# Editing an antibody Fv against nitrogen regulatory protein P-II

The target is the bacterial nitrogen regulatory protein P-II: MKKLEIIIQPEKLEALKTILDASNVSGIMISNIMGYGNQKGHKQFYRGAEYSVNLLPKIKVETVVEPEVAEPLIRKIVEEIKTGAYGDGKIFVYEVQDAVRIRTGERGSAAL

The starting design is an antibody Fv: VH: QVELVQSGAEVKKPGESLKISCKGSGYTDETFYIGWVRQAPGKGLEWMGIIRPSDSDTRYSPSFQGQVTISADKSISTAYLQWSSLKASDTAMYYCATRDKYTMALAYWGQGTLVTVSS VL: DIALTQPASVSGSPGQSITISCTGTSSDVLSKRHLSWYQQHPGKAPKLMIYDFNKRPSGVSNRFSGSKSGNTASLTISGLQAEDEADYYCSSTLFNQRIFVFGGGTKLTVL

The predicted pose of the binder on its target:
């Protein structure tokens, strides 16, 4: 099983939800997070001085999918979310050894 | 690229058993699966079922559940389709097919195995 | 429960454009599915022509295009050529479940 951790700009959340709904994923987790880094194109002025904004709001979406689903889904997300600009986001892909449905004790793919 | 090579044509009588094979090359990781498709003479394509050889997860079309057995040997990248007792209505071309890395569609097809079941 | 309906046959003359339809049996059958199109010449294995409604695999001519409108997917062949004469199948799969269905097929005749 694969876990996708998808980091995007907040304004892209509805587009991502549409892609995930259309892909019939079993469930998603959504978190508000703050990203820290040196991303170009983000400047702020305070009392006439310019400085970079180093902490930016992002959305984290997590879902667990069958192994064969991961690459097609990633490709679809990239194609539809991408703008070509800095800050488009990242997808981290993790191996998931097992999943357990608390209600039933079902394991692996049956727990999704 | 991915290649699927199927076993040769079979001529059988009703009631005989049969096991045909589909050997894949090019990739055999946990994302690999082999689907089986039937085409009766002059008819359309029918999905029969699918197996993921890495864990033997097998899914059947409702029309073929209990009618055939799909299995695999991941050590030789081979899937099998088998009947315990053939019927004349099993006369058809049988294809195996698989995905490429980026799509769920059936991107690669074997050459087909013609199975003829007659008295 | 899921079925895909295609016309039994279509025809066109060389150089024309033709469209083959594929309609699901319920109003939203294509909303959570991938749809693909396959070409099959007599005696040959099917060949994937279009995946995910409108994407072409490497090596497929840009004369082939796919689209979706509501519960109907369409394969369009422009600049029709004699070698396009074949059977065409749509196929749908439920993403995540490895459940497939094929349409009944459409025989394309080039006049």
């Amino acid at each position: 099983m694969k876990k996708l951790e998808i980091i995007i700009q907040p304004e892209k959340l509805e587009a991502l939800k549409t892609i995930l709904d259309a892909s019939n994923v079993s469930g998603i987790m959504i978190s508000n997070i703050m990203g820290y880094g040196n991303q170009k194109g983000h400047k702020q002025f305070y009392r006439g001085a310019e400085y970079s904004v180093n902490l930016l709001p992002k959305i984290k979406v997590e879902t667990v999918v069958e192994p064969e689903v991961a690459e097609p889904l990633i490709r679809k997300i990239v194609e539809e979310i991408k703008t070509g600009a800095y800050g488009d986001g990242k997808i981290f892909v993790y191996e998931v050894q097992d999943a357990v449905r608390i209600r039933t004790g079902e394991r692996g793919s049956a727990a999704l | 690229q991915v290649e699927l090579v199927q076993s040769g044509a079979e001529v059988k009588k009703p009631g005989e058993s049969l096991k045909i094979s589909c050997k894949g090359s090019g990739y055999t990781d946990e994302t690999f699966y082999i689907g089986w498709v039937r085409q009766a003479p002059g008819k359309g394509l029918e999905w029969m079922g699918i197996i993921r050889p890495s864990d033997s997860d097998t899914r059947y079309s409702p029309s073929f559940q209990g009618q055939v057995t799909i299995s695999a040997d991941k050590s030789i990248s081979t899937a099998y389709l088998q009947w315990s007792s053939l019927k004349a209505s099993d006369t058809a071309m049988y294809y195996c097919a698989t995905r490429d890395k980026y799509t769920m569609a059936l991107a690669y097809w074997g050459q087909g195995t013609l199975v003829t079941v007659s008295s | 429960d899921i079925a895909l309906t295609q016309p039994a046959s279509v025809s066109g003359s060389p150089g024309q454009s033709i469209t083959i339809s594929c309609t699901g049996t319920s109003s939203d059958v294509l909303s959570k599915r991938h749809l693909s199109w396959y070409q099959q010449h007599p005696g040959k294995a099917p060949k994937l022509m279009i995946y995910d409604f409108n994407k072409r695999p490497s090596g497929v001519s840009n004369r082939f295009s796919g689209s979706k409108s509501g519960n109907t997917a369409s394969l369009t062949i422009s600049g029709l050529q004699a070698e396009d004469e074949a059977d065409y199948y749509c196929s749908s799969t439920l993403f995540n479940q490895r459940i497939f269905v094929f349409g009944g097929g459409t025989k394309l005749t080039v006049l």

The site centres on two helices of the target. One carries Ala22 and Ser23 and leads into a loop at Asn24 and Val25. The other runs from Pro67 past Glu79, preceded by Val65 on a strand and Glu66 in a loop.

Binder residues carry the prefix HC or LC for the heavy or light chain, and numbering is sequential along each chain as shown. All structures and effects on binding described here are computed by a prediction model, and none is measured in the laboratory. Each step edits the working design, the best so far, and is compared with it. The starting Fv cannot be placed reliably on the target, so its contacts are unknown.

## The light-chain loops

Step 1 makes LC S31W in CDR-L1, exchanging a small hydroxyl side chain with no known partner for a bulky indole. The edit is predicted to impair binding. The complex remains too uncertain to show why, and the serine stays.

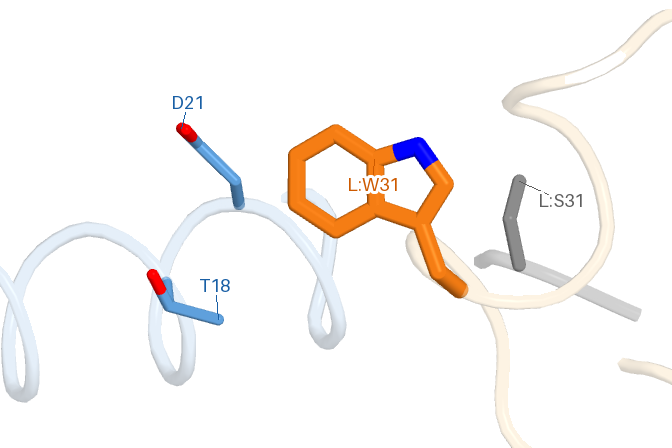
LC S31W is shown with target Thr18 and Asp21, with the old side chain in gray, the new one in orange and target residues in blue. Dashes in these pictures mark polar contacts in a single prediction; only those that persist from model to model count as bonds in the text.

Step 2, LC D52Y/F95L, removes a negative charge from CDR-L2 and an aromatic ring from CDR-L3. Predicted affinity is lower. There is no dependable model of the contacts, and the loss cannot be assigned to either edit.

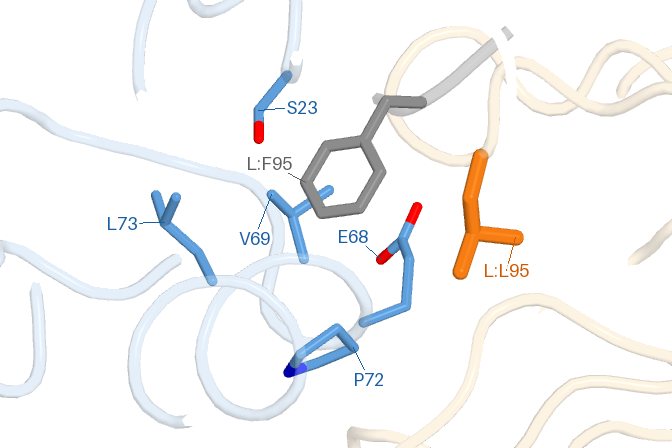
LC F95L is shown with target Ser23, Glu68, Val69, Pro72 and Leu73.

Step 3 is LC N96M, which replaces a polar amide in CDR-L3 with a longer, flexible hydrophobic side chain. This variant is expected to be a weaker binder. Its placement is also unresolved, and the edit is not carried forward.

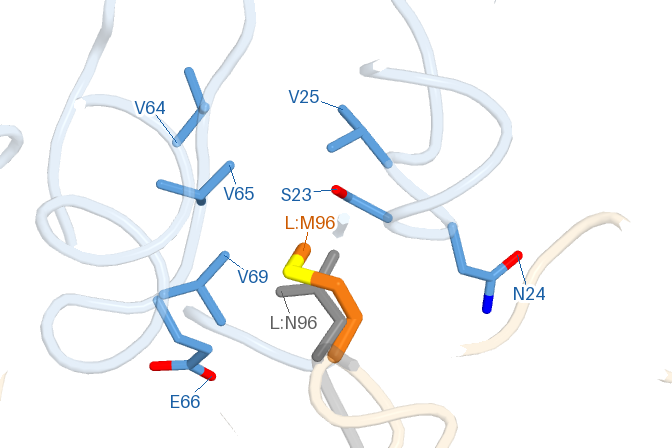
LC N96M is shown with target Ser23 to Val25, Val64 to Glu66, and Val69.

## CDR-H3 and the surrounding positions

Step 4 makes HC Y102I, trading a phenol ring in CDR-H3 for a branched aliphatic group. It is predicted to be damaging, with no trustworthy contacts to explain the result.

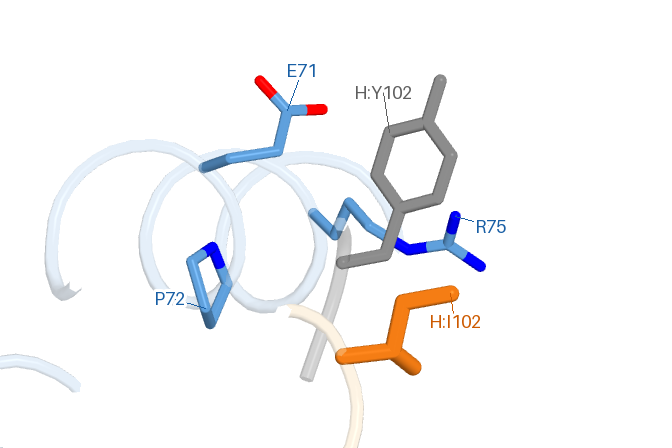
HC Y102I is shown with target Glu71, Pro72 and Arg75.

Step 5, HC E30V/Y102N, puts a small amide at the same position and replaces an acid in CDR-H1 with valine. The pair is inferior by the score, and the orientation of the Fv stays in doubt.

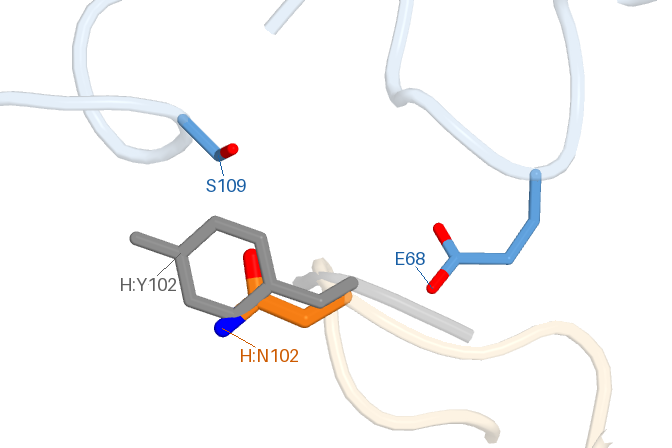
HC Y102N is shown with target Glu68 and Ser109, with the old binder superimposed on the new pose.

Step 6 tests HC Y102N alone. Predicted affinity is again lower than for the working design. The asparagine is therefore unfavourable even without the CDR-H1 edit, although the structure is too uncertain to supply a reason.

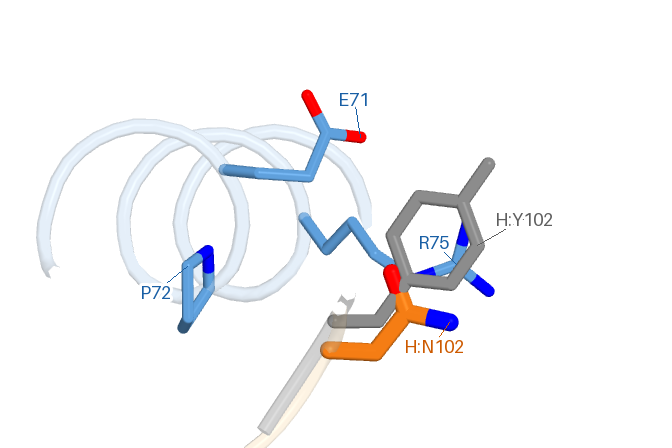
HC Y102N is shown with target Glu71, Pro72 and Arg75.

Step 7, LC F95N/N96L, reverses the order of a hydrophobic and a polar residue in CDR-L3. It is predicted to impair binding. No credible binding mode emerges, and the two effects cannot be separated.

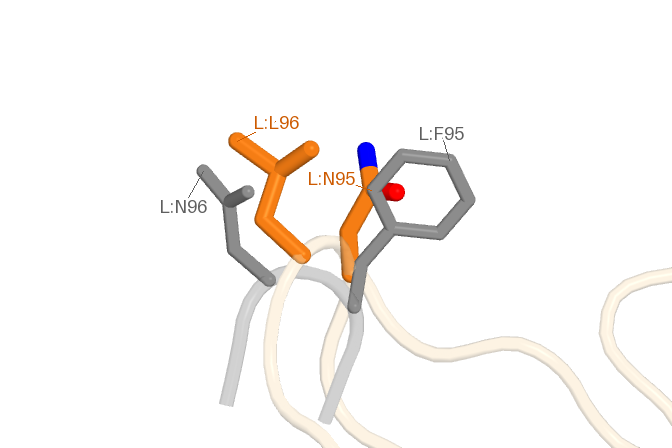
LC F95N/N96L is shown with the old binder superimposed on the new pose and no target residue near enough to draw.

Step 8 combines HC Y102L with LC Y51R, which puts a positive charge in the framework beside CDR-L2. The result is expected to be a weaker binder, again without a reliable placement. Variants with isoleucine, asparagine and leucine in place of HC Tyr102 have all lost ground. That suggests the ring or its hydroxyl is useful, though the leucine is not tested alone.

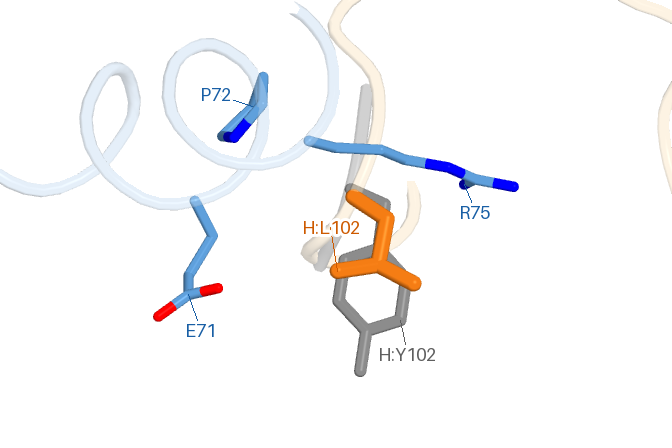
HC Y102L is shown with target Glu71, Pro72 and Arg75.

Step 9, LC Y51R/R98N, adds the same framework arginine while removing one from CDR-L3. The combination is predicted to be damaging, for reasons the uncertain complex cannot reveal. The starting Fv remains the working design.

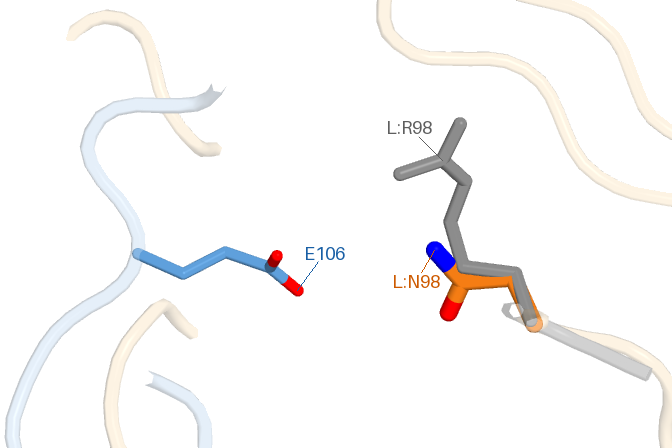
LC R98N is shown with target Glu106, with the old binder superimposed on the new pose.

## CDR-H1 and CDR-L3

Step 10 pairs HC Y33L in CDR-H1 with LC N96M, and neither old residue has an assignable contact. Predicted affinity is far higher, and both edits enter the working design.

The Fv now has a defined position. HC Leu33 rests against target Glu68, while LC Met96 lies on target Val65 and Val69, a nonpolar patch suited to its flexible side chain. Because LC N96M alone loses ground in step 3, HC Y33L evidently matters in this background, perhaps because the smaller leucine lets the helix approach. Whether the leucine would suffice without the methionine is untested.

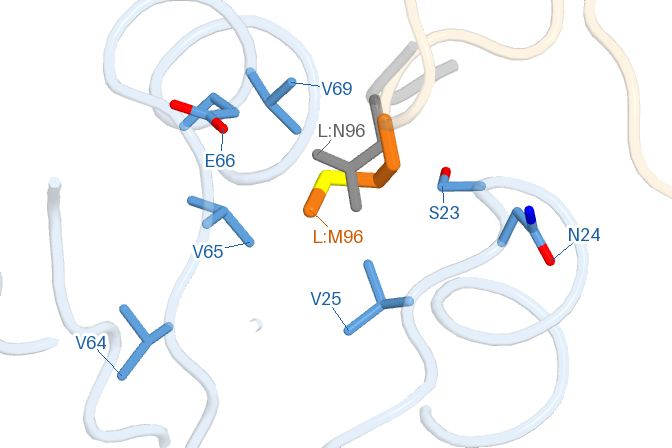
LC N96M is shown among target Ser23 to Val25, Val64 to Glu66, and Val69.

## CDR-L1 and CDR-L2

Step 11 makes LC R33T, shortening a CDR-L1 arginine that only grazes target Ala22. The edit is predicted to be advantageous and is kept.

The threonine makes equally slight contact with target Ala22, so the differences lie around it. The backbone of LC Lys32 gains a hydrogen bond to target Asn24 as LC Gln97 loses one, and LC Phe95 settles against target Ser23. LC Asp52 also comes close to target Glu79, an unfavourable meeting of acids. The likely benefit is indirect, with a shorter side chain letting the light-chain loops seat better.

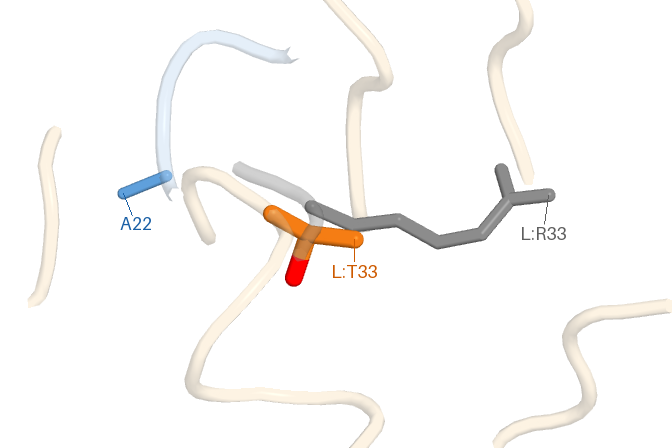
LC R33T is shown with target Ala22.

Step 12, LC K55L, replaces a CDR-L2 lysine that forms a salt bridge with target Glu79. The edit is predicted to be tolerated, with essentially no change, and the working design keeps its lysine. The leucine finds no consistent partner, but LC Asp52 is no longer close to target Glu79 either. Losing an attraction and a repulsion together may explain the even result.

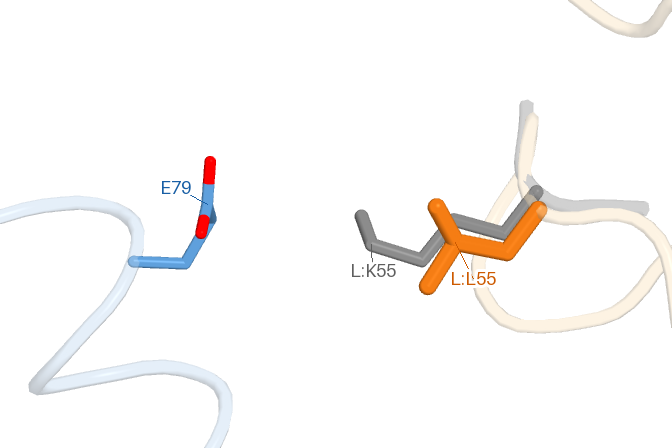
LC K55L is shown with target Glu79.

## CDR-H2 and the other loops facing the helices

Step 13 combines HC D57N in CDR-H2 with LC H34W in CDR-L1. The aspartate sits near the like charge of target Glu66, and the histidine hydrogen-bonds to target Ser23 and the backbone of target Ala22. The pair is predicted to improve binding, and both edits are carried forward.

HC Asn57 is neutral and just brushes target Ser109. LC Trp34 keeps a hydrogen bond to target Ser23, gives up the backbone bond, and lays its larger ring against target Ala22 and Lys76. Further packing appears between HC Met104 and target Val69, LC Phe95 and target Lys76, and LC Met96 and target Val25. The close approach of LC Asp52 to target Glu79 disappears. Less repulsion and fuller packing are both plausible causes, and neither edit can take the credit alone.

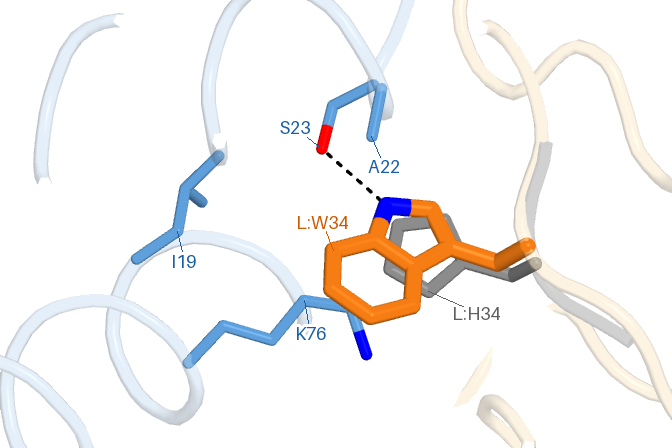
LC H34W is shown with target Ile19, Ala22, Ser23 and Lys76.

Step 14 is HC R52Y/R99K. HC Arg52 in CDR-H2 forms salt bridges with target Glu66 and Glu68 and a hydrogen bond to target Ser109. HC Arg99 in CDR-H3 lies against target Glu68 and hydrogen-bonds to its backbone. Predicted affinity is far lower, so both arginines stay.

HC Lys99 reproduces the contacts of its predecessor. HC Tyr52 touches and hydrogen-bonds to target Glu68, but the salt bridges and the bond to target Ser109 are gone. Across the interface, LC Lys32 and LC Leu94 lose hold of target Asn24, although LC Trp34 gains contacts and HC Met104 trades target Glu68 for Pro72. The missing positive charge beside the glutamates is the likeliest cause, but the edits are not tested separately.

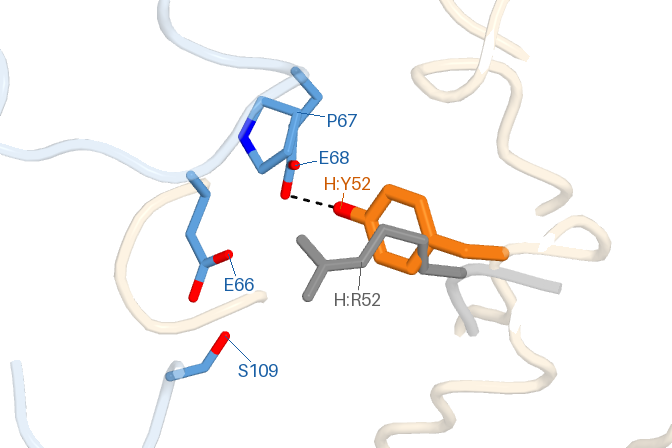
HC R52Y is shown with target Glu66, Pro67, Glu68 and Ser109.

## The whole interface

The best design overall comes from step 13. It carries HC Y33L/D57N and LC R33T/H34W/N96M, and is expected to be a far stronger binder than the start, with a confidently modelled interface.

Its sequence is: VH: QVELVQSGAEVKKPGESLKISCKGSGYTDETFLIGWVRQAPGKGLEWMGIIRPSDSNTRYSPSFQGQVTISADKSISTAYLQWSSLKASDTAMYYCATRDKYTMALAYWGQGTLVTVSS VL: DIALTQPASVSGSPGQSITISCTGTSSDVLSKTWLSWYQQHPGKAPKLMIYDFNKRPSGVSNRFSGSKSGNTASLTISGLQAEDEADYYCSSTLFMQRIFVFGGGTKLTVL

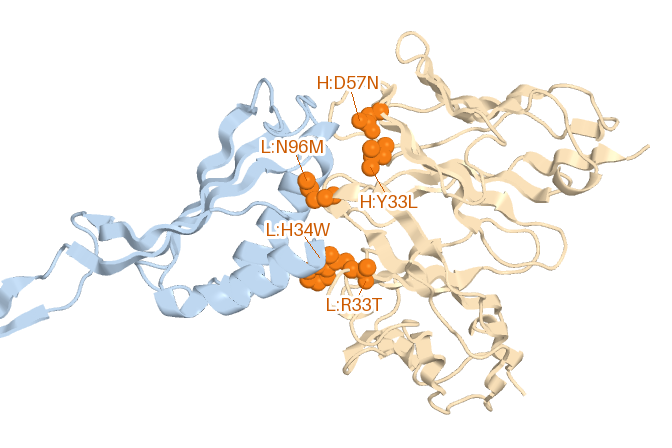
The final complex is shown with the target in pale blue, the binder in pale orange and the side chains that differ from the start as orange spheres.

The predictions favor positive charge facing target Glu66 and Glu68. HC Arg52 and LC Arg98 each bridge both acids, while HC Arg99 holds the backbone of target Glu68. Beside that glutamate, leucine is preferred to tyrosine at HC position 33, at least when LC Met96 is present.

They also favor a design with hydrophobic and aromatic side chains over the helices. LC Met96 covers target Val25, Val65 and Val69, with LC Phe95 and HC Met104 also meeting the last. LC Trp34 spans target Ala22 and Lys76, and HC Tyr102 lies along target Glu71 and Arg75. Threonine is preferred to arginine at LC position 33, where the loop uses its backbone to bond to target Ala22 and Asn24. LC Asp52 pairs with target Lys76, whereas the bridge from LC Lys55 to target Glu79 appears dispensable where tested.

The predictions argue against replacing HC Tyr102 with a smaller, nonaromatic residue. More tentatively, because the evidence comes from paired edits, they argue against an acid near target Glu66 and against giving up the charge of HC Arg52.